User: The target is the YARHG domain-containing protein from Fusobacterium.

Target sequence: MEDLKLKRGTSFIEFYYRGLSITNSKELAAYIKINKWYFDRAKPEVQEQFRRLYRIYKKQEKKNEKKN

Starting minibinder: HSAKARRRAAMKKEAMAFFRRVLKEKGITDKKEVARIAKALDEIIESGESSIKKIEEKLANFPEEYRKPAMAAVLEVNLPPND

Structure prediction before any mutation:
């Protein structure tokens, strides 16, 4: 059972690491939404990286739907 | 004047500790490999590289389980560029 919401006192490096470990678009979007406080305060380049990963995962997921 | 340099060095120390802790949590016990990769990670951080694309290129040689915690460590220390 994986808890998407970070516990109080979690470091930004942990926020980055857990976000980077997510590999599907739905879960990444939920992670960002649940941890909005961290995301809004994250470095701009990290914010953009998470958005880029979201787009990559969504594109990959559409392609995978063709394989049955 | 060197307070910023000491702060960056402290951030690096904490990031490297985080990296080693994640590997331990993953059950990675190959001490020689961990030491080799930690040294490579240290060198990437010391280079000051802050381009995510270039960091990803440098980390591509790392075993897969090392890449995400290494990326998080570099991002924490090397972003933003400097004060």
């Amino acid at each position: 059972m994986e808890d998407l919401k970070l516990k109080r006192g979690t470091s930004f490096i942990e926020f980055y690491y857990r976000g980077l470990s997510i590999t599907n678009s739905k879960e990444l979007a939920a992670y960002i939404k649940i941890n909005k406080w961290y995301f809004d305060r994250a470095k701009p380049e990290v914010q953009e990286q998470f958005r880029r990963l979201y787009r990559i995962y969504k594109k990959q997921e559409k392609k995978n739907e063709k394989k049955n | 004047h060197s307070a910023k340099a000491r702060r960056r060095a402290a951030m690096k120390k904490e990031a490297m500790a985080f990296f080693r802790r994640v590997l331990k949590e993953k059950g990675i016990t190959d001490k020689k490999e961990v030491a080799r990769i930690a040294k490579a990670l240290d060198e990437i951080i010391e280079s000051g590289e802050s381009s995510i694309k270039k960091i990803e290129e440098k980390l591509a040689n790392f075993p897969e389980e090392y890449r995400k915690p290494a990326m998080a460590a570099v991002l924490e220390v090397n972003l933003p560029p400097n004060d």

Model: All structures and outcomes here come from computational predictions of the interface, not from measurements.

User: Binder Leu79, in a loop, rests against target Lys43 and Glu45 and makes a backbone hydrogen bond to Lys43. Hypothetically, would Leu79Glu make binding worse or better?

Model: Far worse, by prediction, with no reliable placement of the binder. Glutamate probably sacrifices nonpolar packing while bringing a negative charge near target Glu45. The starting design remains the template, the best so far.

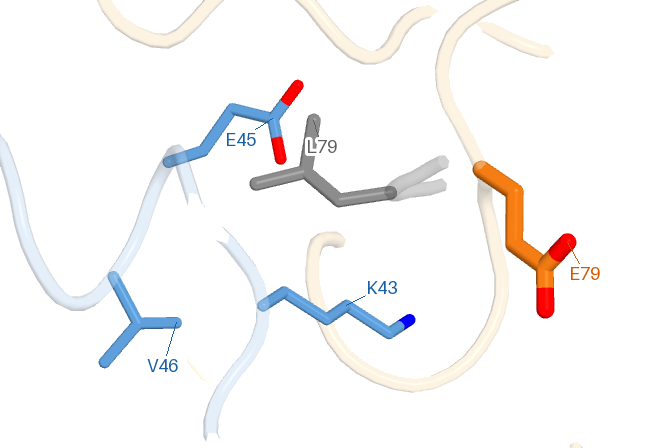
Leu79Glu with target Lys43, Glu45 and Val46, showing the old side chain in gray, the new in orange and target residues in blue. Here and below, any dashes link polar atoms that lie close in one sampled model; a bond that most other predictions lack is treated as absent in the text.

User: Binder Met71, in helix 4, touches target Leu20. Will Met71Trp let the binder engage more strongly?

Model: Yes, much more strongly in the model, and this becomes the template. Trp71 still meets Leu20. Binder Glu76 and Leu79 lose their backbone hydrogen bonds to target Lys43, but Glu76 bonds to the backbone of target Ile13, Leu79 reaches target Val46, and binder Pro81 meets target Phe12. The large ring may settle the surrounding interface into a better fit.

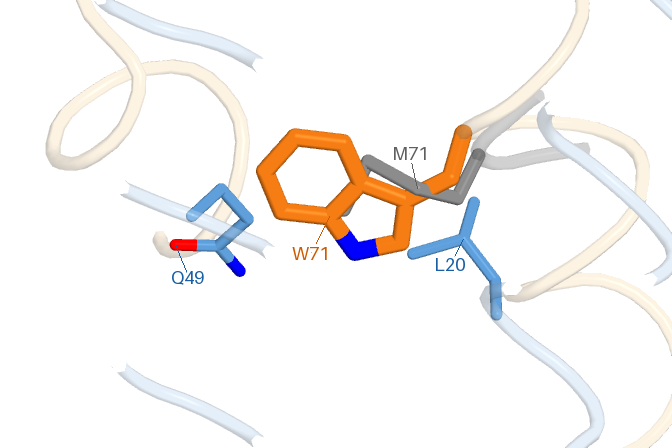
Met71Trp with target Leu20 and Gln49.

User: Binder Leu79 now lies against target Lys43, Glu45 and Val46. Is Leu79Phe likely to strengthen binding?

Model: Yes, stronger binding is predicted, and the change is kept. Phe79 has the same partners, while binder Pro80 gains a backbone hydrogen bond to target Lys43 and binder Ile52 eases off target Glu45. The ring probably covers the valine and its charged neighbors' carbon chains more fully.

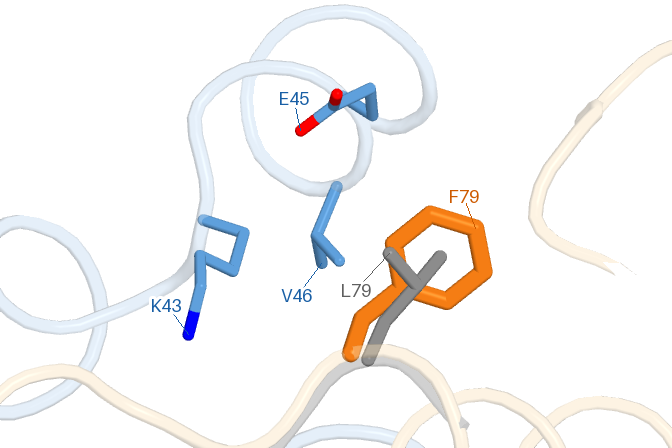
Leu79Phe with target Lys43, Glu45 and Val46.

User: Binder Ala40, in helix 2, has no consistent target contact. Is binding diminished in the Ala40Gly variant?

Model: No, predicted binding is about the same, so the template stands. Glycine finds no partner either, and the missing methyl group apparently matters little here.

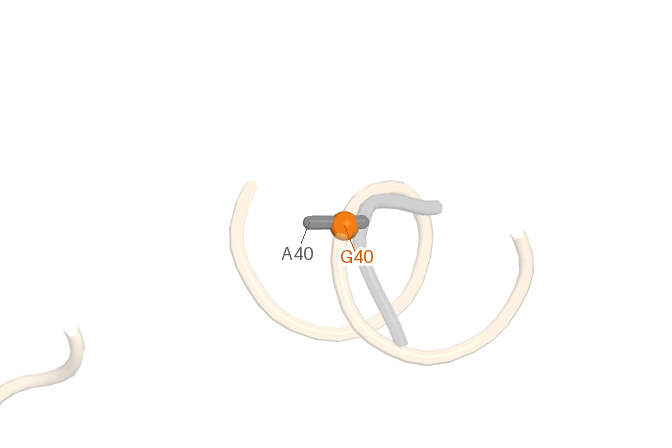
Ala40Gly, with no target residue near enough to draw.

User: Binder Phe18, in helix 1, contacts target Ile13, Glu14 and Tyr17. Binder Glu76, in helix 4, touches Ile13 and bonds to its backbone. Would Phe18His/Glu76Leu make binding worse or better?

Model: Better, as modelled, and both changes enter the template. His18 keeps target Ile13 and Tyr17 and hydrogen-bonds to target Glu14. Leu76 gives up the hydrogen bond but lies against target Ile13 and Tyr16. The new polar pairing, the added nonpolar packing or both could be responsible.

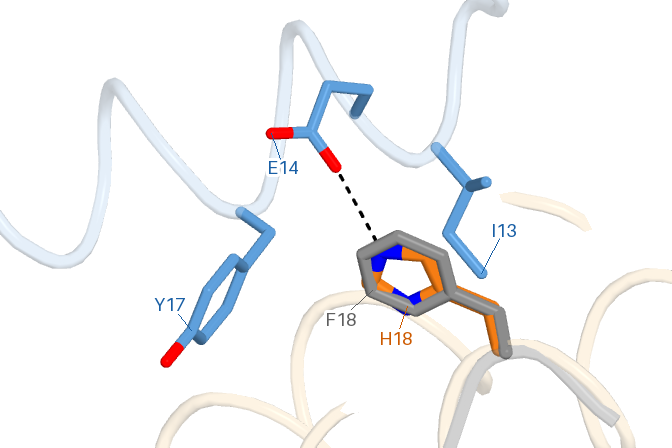
Phe18His with target Ile13, Glu14 and Tyr17.

User: With binder Leu76 against target Ile13 and Tyr16, will Leu76Trp make the binder hold more strongly?

Model: No, it is predicted to hold less strongly, so leucine stays. Trp76 keeps target Ile13 but trades Tyr16 for Phe12, while binder Ala72 picks up Tyr16. Tryptophan may be too bulky to sit as comfortably here.

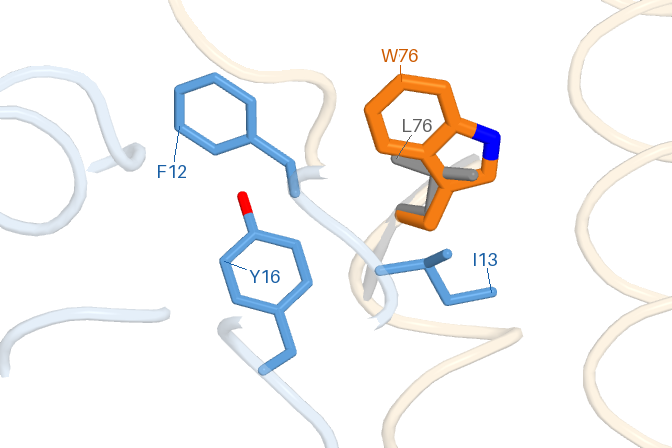
Leu76Trp with target Phe12, Ile13 and Tyr16.

User: Binder Val22, in helix 1, touches target Tyr17, and binder Leu76 still meets target Ile13 and Tyr16. Is Val22Glu/Leu76Trp likely to strengthen binding?

Model: No, it greatly weakens predicted binding, and neither change is kept. Trp76 contacts target Phe12, Ile13 and Tyr16. Glu22 retains Tyr17 but sits near the negative charge of target Glu14. Since Leu76Trp alone costs less, Val22Glu probably adds to the loss, plausibly through repulsion.

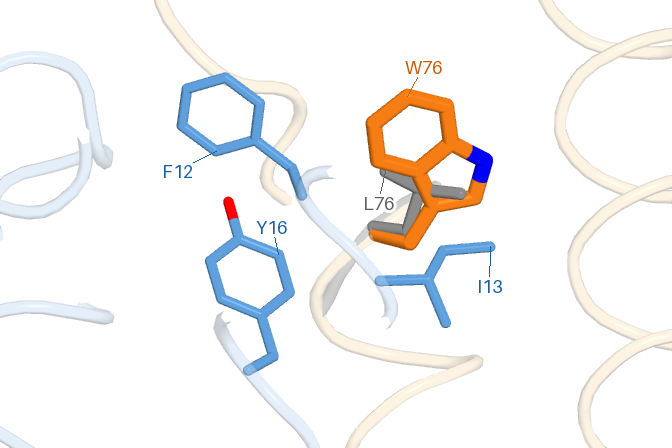
Leu76Trp in the paired variant, with target Phe12, Ile13 and Tyr16.

User: In the current template, binder Trp71 only grazes target Leu20 and Gln49. Is binding diminished with Trp71Tyr?

Model: No, computed binding is essentially unchanged, and tryptophan stays. Tyr71 presses against both residues and hydrogen-bonds to Gln49. Binder Ile52 and Glu56 also engage Gln49, and binder Ala72 meets target Tyr16. The extra contacts bring no clear gain, suggesting that either large aromatic serves.

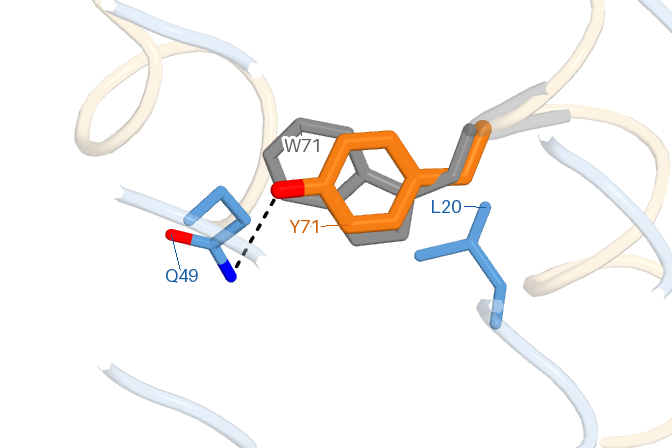
Trp71Tyr with target Leu20 and Gln49.

User: Binder Ala73, in helix 4, just brushes target Ile13. Hypothetically, would Ala73Arg make binding worse or better?

Model: Far worse in the prediction, which finds no dependable bound arrangement. Alanine stays. A long, charged side chain may be hard to accommodate beside the nonpolar Ile13.

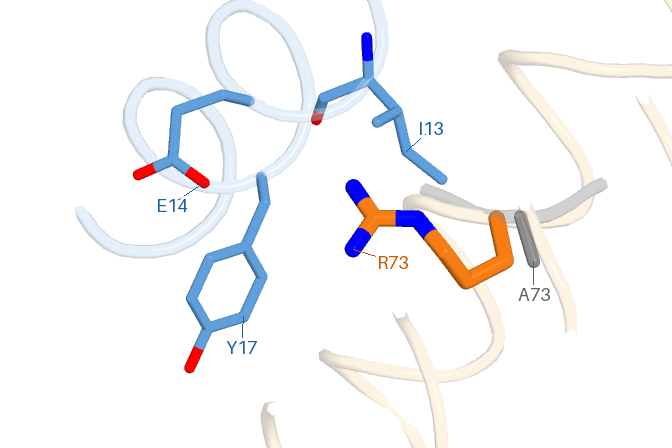
Ala73Arg overlaid on the template's pose, with target Ile13, Glu14 and Tyr17.

User: Binder His18 touches target Ile13 and Tyr17 and hydrogen-bonds to target Glu14. Will His18Tyr let the binder engage more strongly?

Model: No, about as strongly in the model, so histidine remains. Tyr18 lies against all three residues without the hydrogen bond, which suggests that ring packing can stand in for that bond.

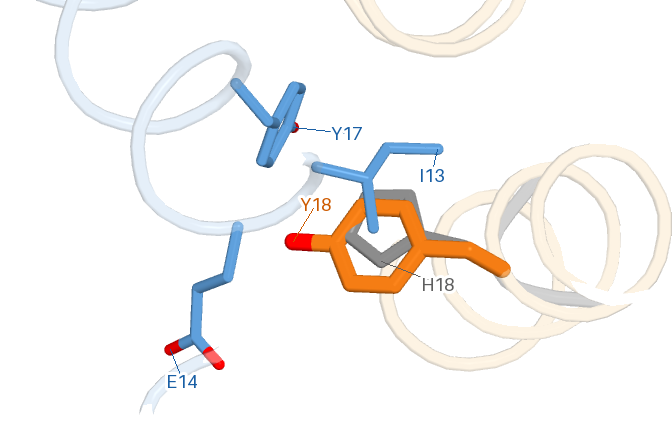
His18Tyr with target Ile13, Glu14 and Tyr17.

User: Binder Ile52, in helix 3, skims target Glu45 and Gln49, as binder Ala73 does target Ile13. Is Ile52Val/Ala73Leu likely to strengthen binding?

Model: No, it is expected to weaken it, and the template stands. Val52 settles against Glu45, while Leu73 still hardly reaches Ile13. In helix 4, binder Leu75 gains target Leu20 and binder Lys68 loses target Tyr17. Added bulk at 73 might shift that helix, but either change could be at fault.

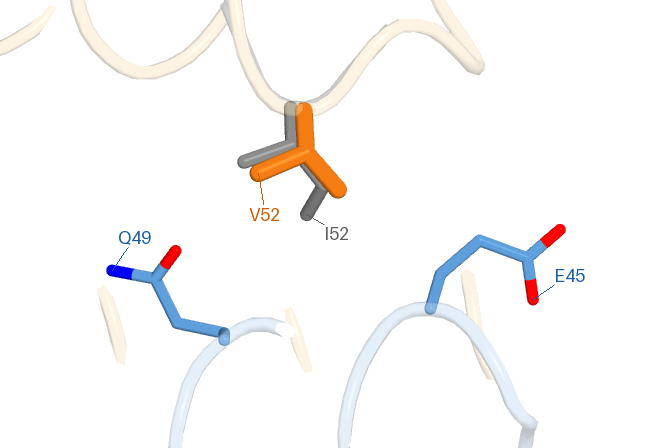
Ile52Val with target Glu45 and Gln49.

User: Binder Glu56, in helix 3, forms a salt bridge with target Arg52. Binder Asn82, in the terminal loop, hydrogen-bonds backbone to backbone with target Arg41. Is binding diminished in Glu56Pro/Asn82Gln?

Model: Yes, predicted binding is greatly diminished, and both changes are dropped. The binder sits differently, with Gln82 against Arg52 and Pro56 lacking a stable partner. Proline cannot form the salt bridge and may distort the helix, though its effect is not isolated.

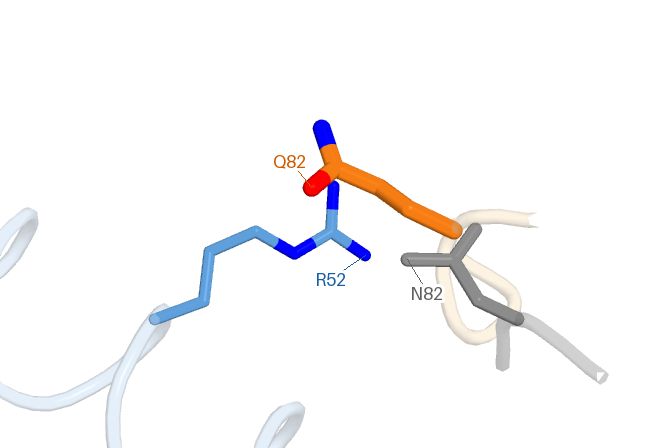
Asn82Gln with target Arg52, the template overlaid on the variant's pose.

User: Binder His18 engages target Ile13, Glu14 and Tyr17, and binder Asn82 bonds to target Arg41. Would His18Met/Asn82Trp make binding worse or better?

Model: Worse, by prediction, so neither is kept. Met18 retains only Ile13, while Trp82 preserves the backbone bond and also leans on Arg41. The binder's own Glu14 gains target Ile13 and binder Ala72 gains target Tyr16, but binder Lys68 loses Tyr17. Thinner coverage of target Tyr17 and Glu14 may explain the decline, although the changes cannot be separated.

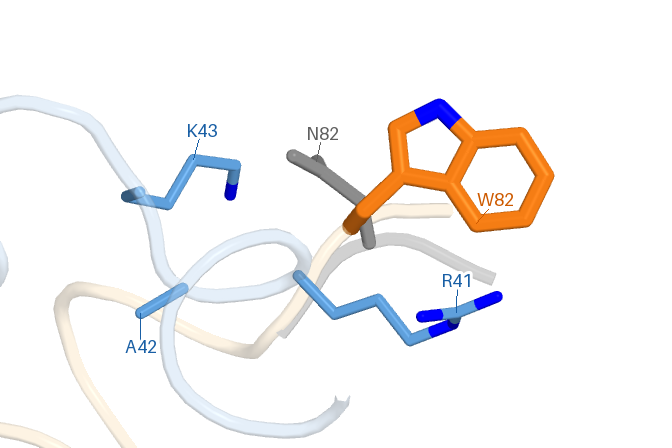
Asn82Trp with target Arg41, Ala42 and Lys43.

User: Binder Glu14, in helix 1, grazes target Ser11 and Ile13, while binder Leu75 rests on target Tyr16 and Val46. Will Glu14Lys/Leu75Ile give stronger engagement?

Model: No, modelled engagement is weaker, and the template is unchanged. Lys14 has no lasting target contact, Ile75 keeps both partners, and binder Ala72 gains Tyr16. These contacts do not reveal whether the charge reversal or isoleucine's different branching is responsible.

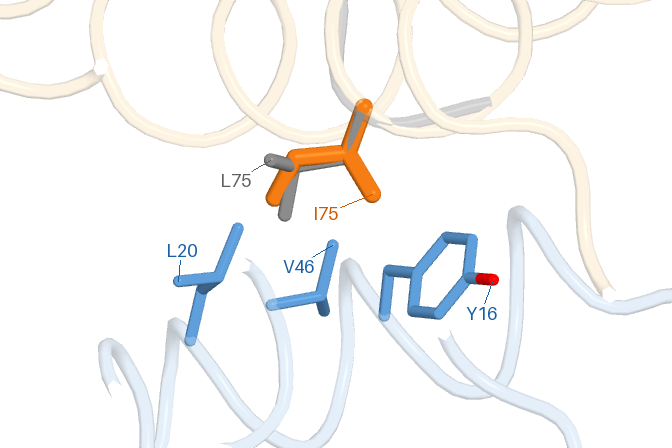
Leu75Ile with target Tyr16, Leu20 and Val46.

User: At that same contact with target Tyr16 and Val46, is Leu75Met likely to strengthen binding?

Model: No, it is predicted to be neutral, so leucine stays. Met75 keeps both partners and adds target Leu20 and Gln49, and binder Ala72 again meets Tyr16. The cost of ordering a flexible side chain may offset its longer reach.

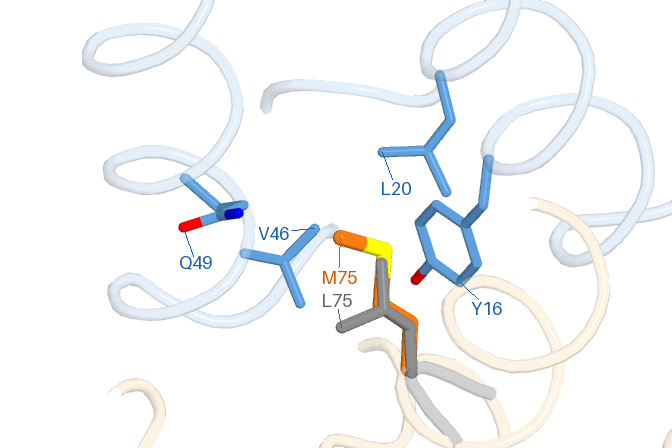
Leu75Met with target Tyr16, Leu20, Val46 and Gln49.

User: Binder Ile52 lightly contacts target Glu45 and Gln49, and binder Phe79 covers target Lys43, Glu45 and Val46. Is binding diminished in Ile52Val/Phe79Leu?

Model: Yes, computed binding falls sharply, and neither change is kept. The binder takes another position, where Val52 only brushes target Arg52 and Leu79 scarcely reaches target Val46 and Gln49. Losing the ring probably contributes, given the earlier gain from Leu79Phe, but Ile52Val may also hurt.

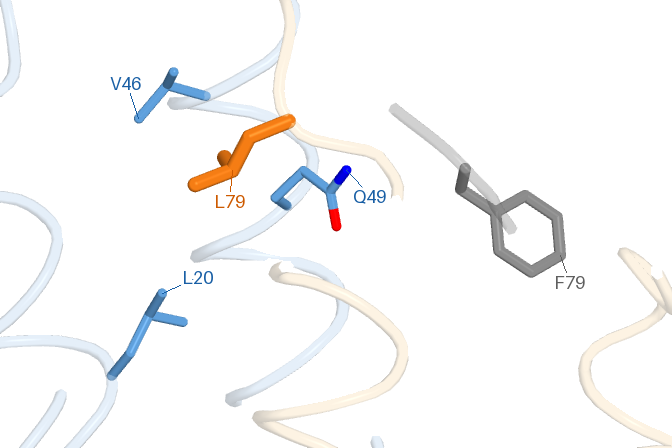
Phe79Leu with target Leu20, Val46 and Gln49, the template overlaid on the variant's pose.

User: Binder Asp83, in the terminal loop, has no regular target partner. Hypothetically, would Asp83Arg make binding worse or better?

Model: Neither, according to the prediction, so aspartate remains. Arginine also stays unengaged, which probably explains why the charge matters little.

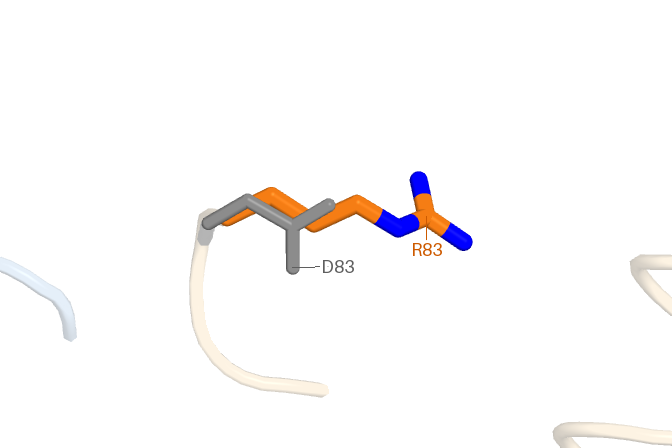
Asp83Arg, with no target residue near enough to draw.

User: Which design is best overall?

Model: The one carrying Phe18His/Met71Trp/Glu76Leu/Leu79Phe. It is predicted to bind far better than the start, with a confidently modelled interface.

Final sequence: HSAKARRRAAMKKEAMAHFRRVLKEKGITDKKEVARIAKALDEIIESGESSIKKIEEKLANFPEEYRKPAWAAVLLVNFPPND

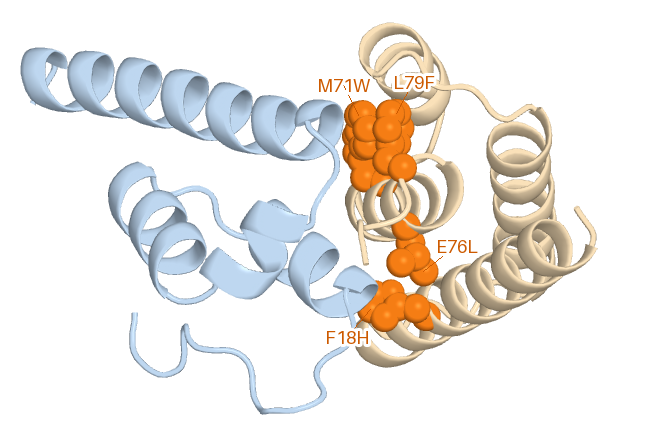
The final complex, with the target pale blue, the binder pale orange and side chains that differ from the start as orange spheres.

User: What does this target want from a binder?

Model: The predictions favor nonpolar coverage of target Ile13, Tyr16, Tyr17 and Leu20, and of the patch formed by Lys43, Glu45 and Val46. The clearest gains come from binder aromatics: phenylalanine at 79 and tryptophan at 71, where tyrosine does about as well. They also favor leucine at 76, leucine or methionine at 75, and a ring such as histidine or tyrosine at 18.

Around these, binder Val22, Lys68, Pro69 and Ala72 surround target Tyr17, and binder Glu56 pairs with target Arg52. In the binder's tail, Pro81 meets target Phe12, while Pro80 and Asn82 make backbone hydrogen bonds to target Lys43 and Arg41, respectively.

In the binder, the predictions disfavor glutamate at 79 and probably at 22, both near acidic target residues, along with arginine at 73 and tryptophan at 76. Proline at 56 and valine at 52 are suspect, though seen only in paired changes. The changes at 40 and 83, which lack target partners, bring no predicted benefit.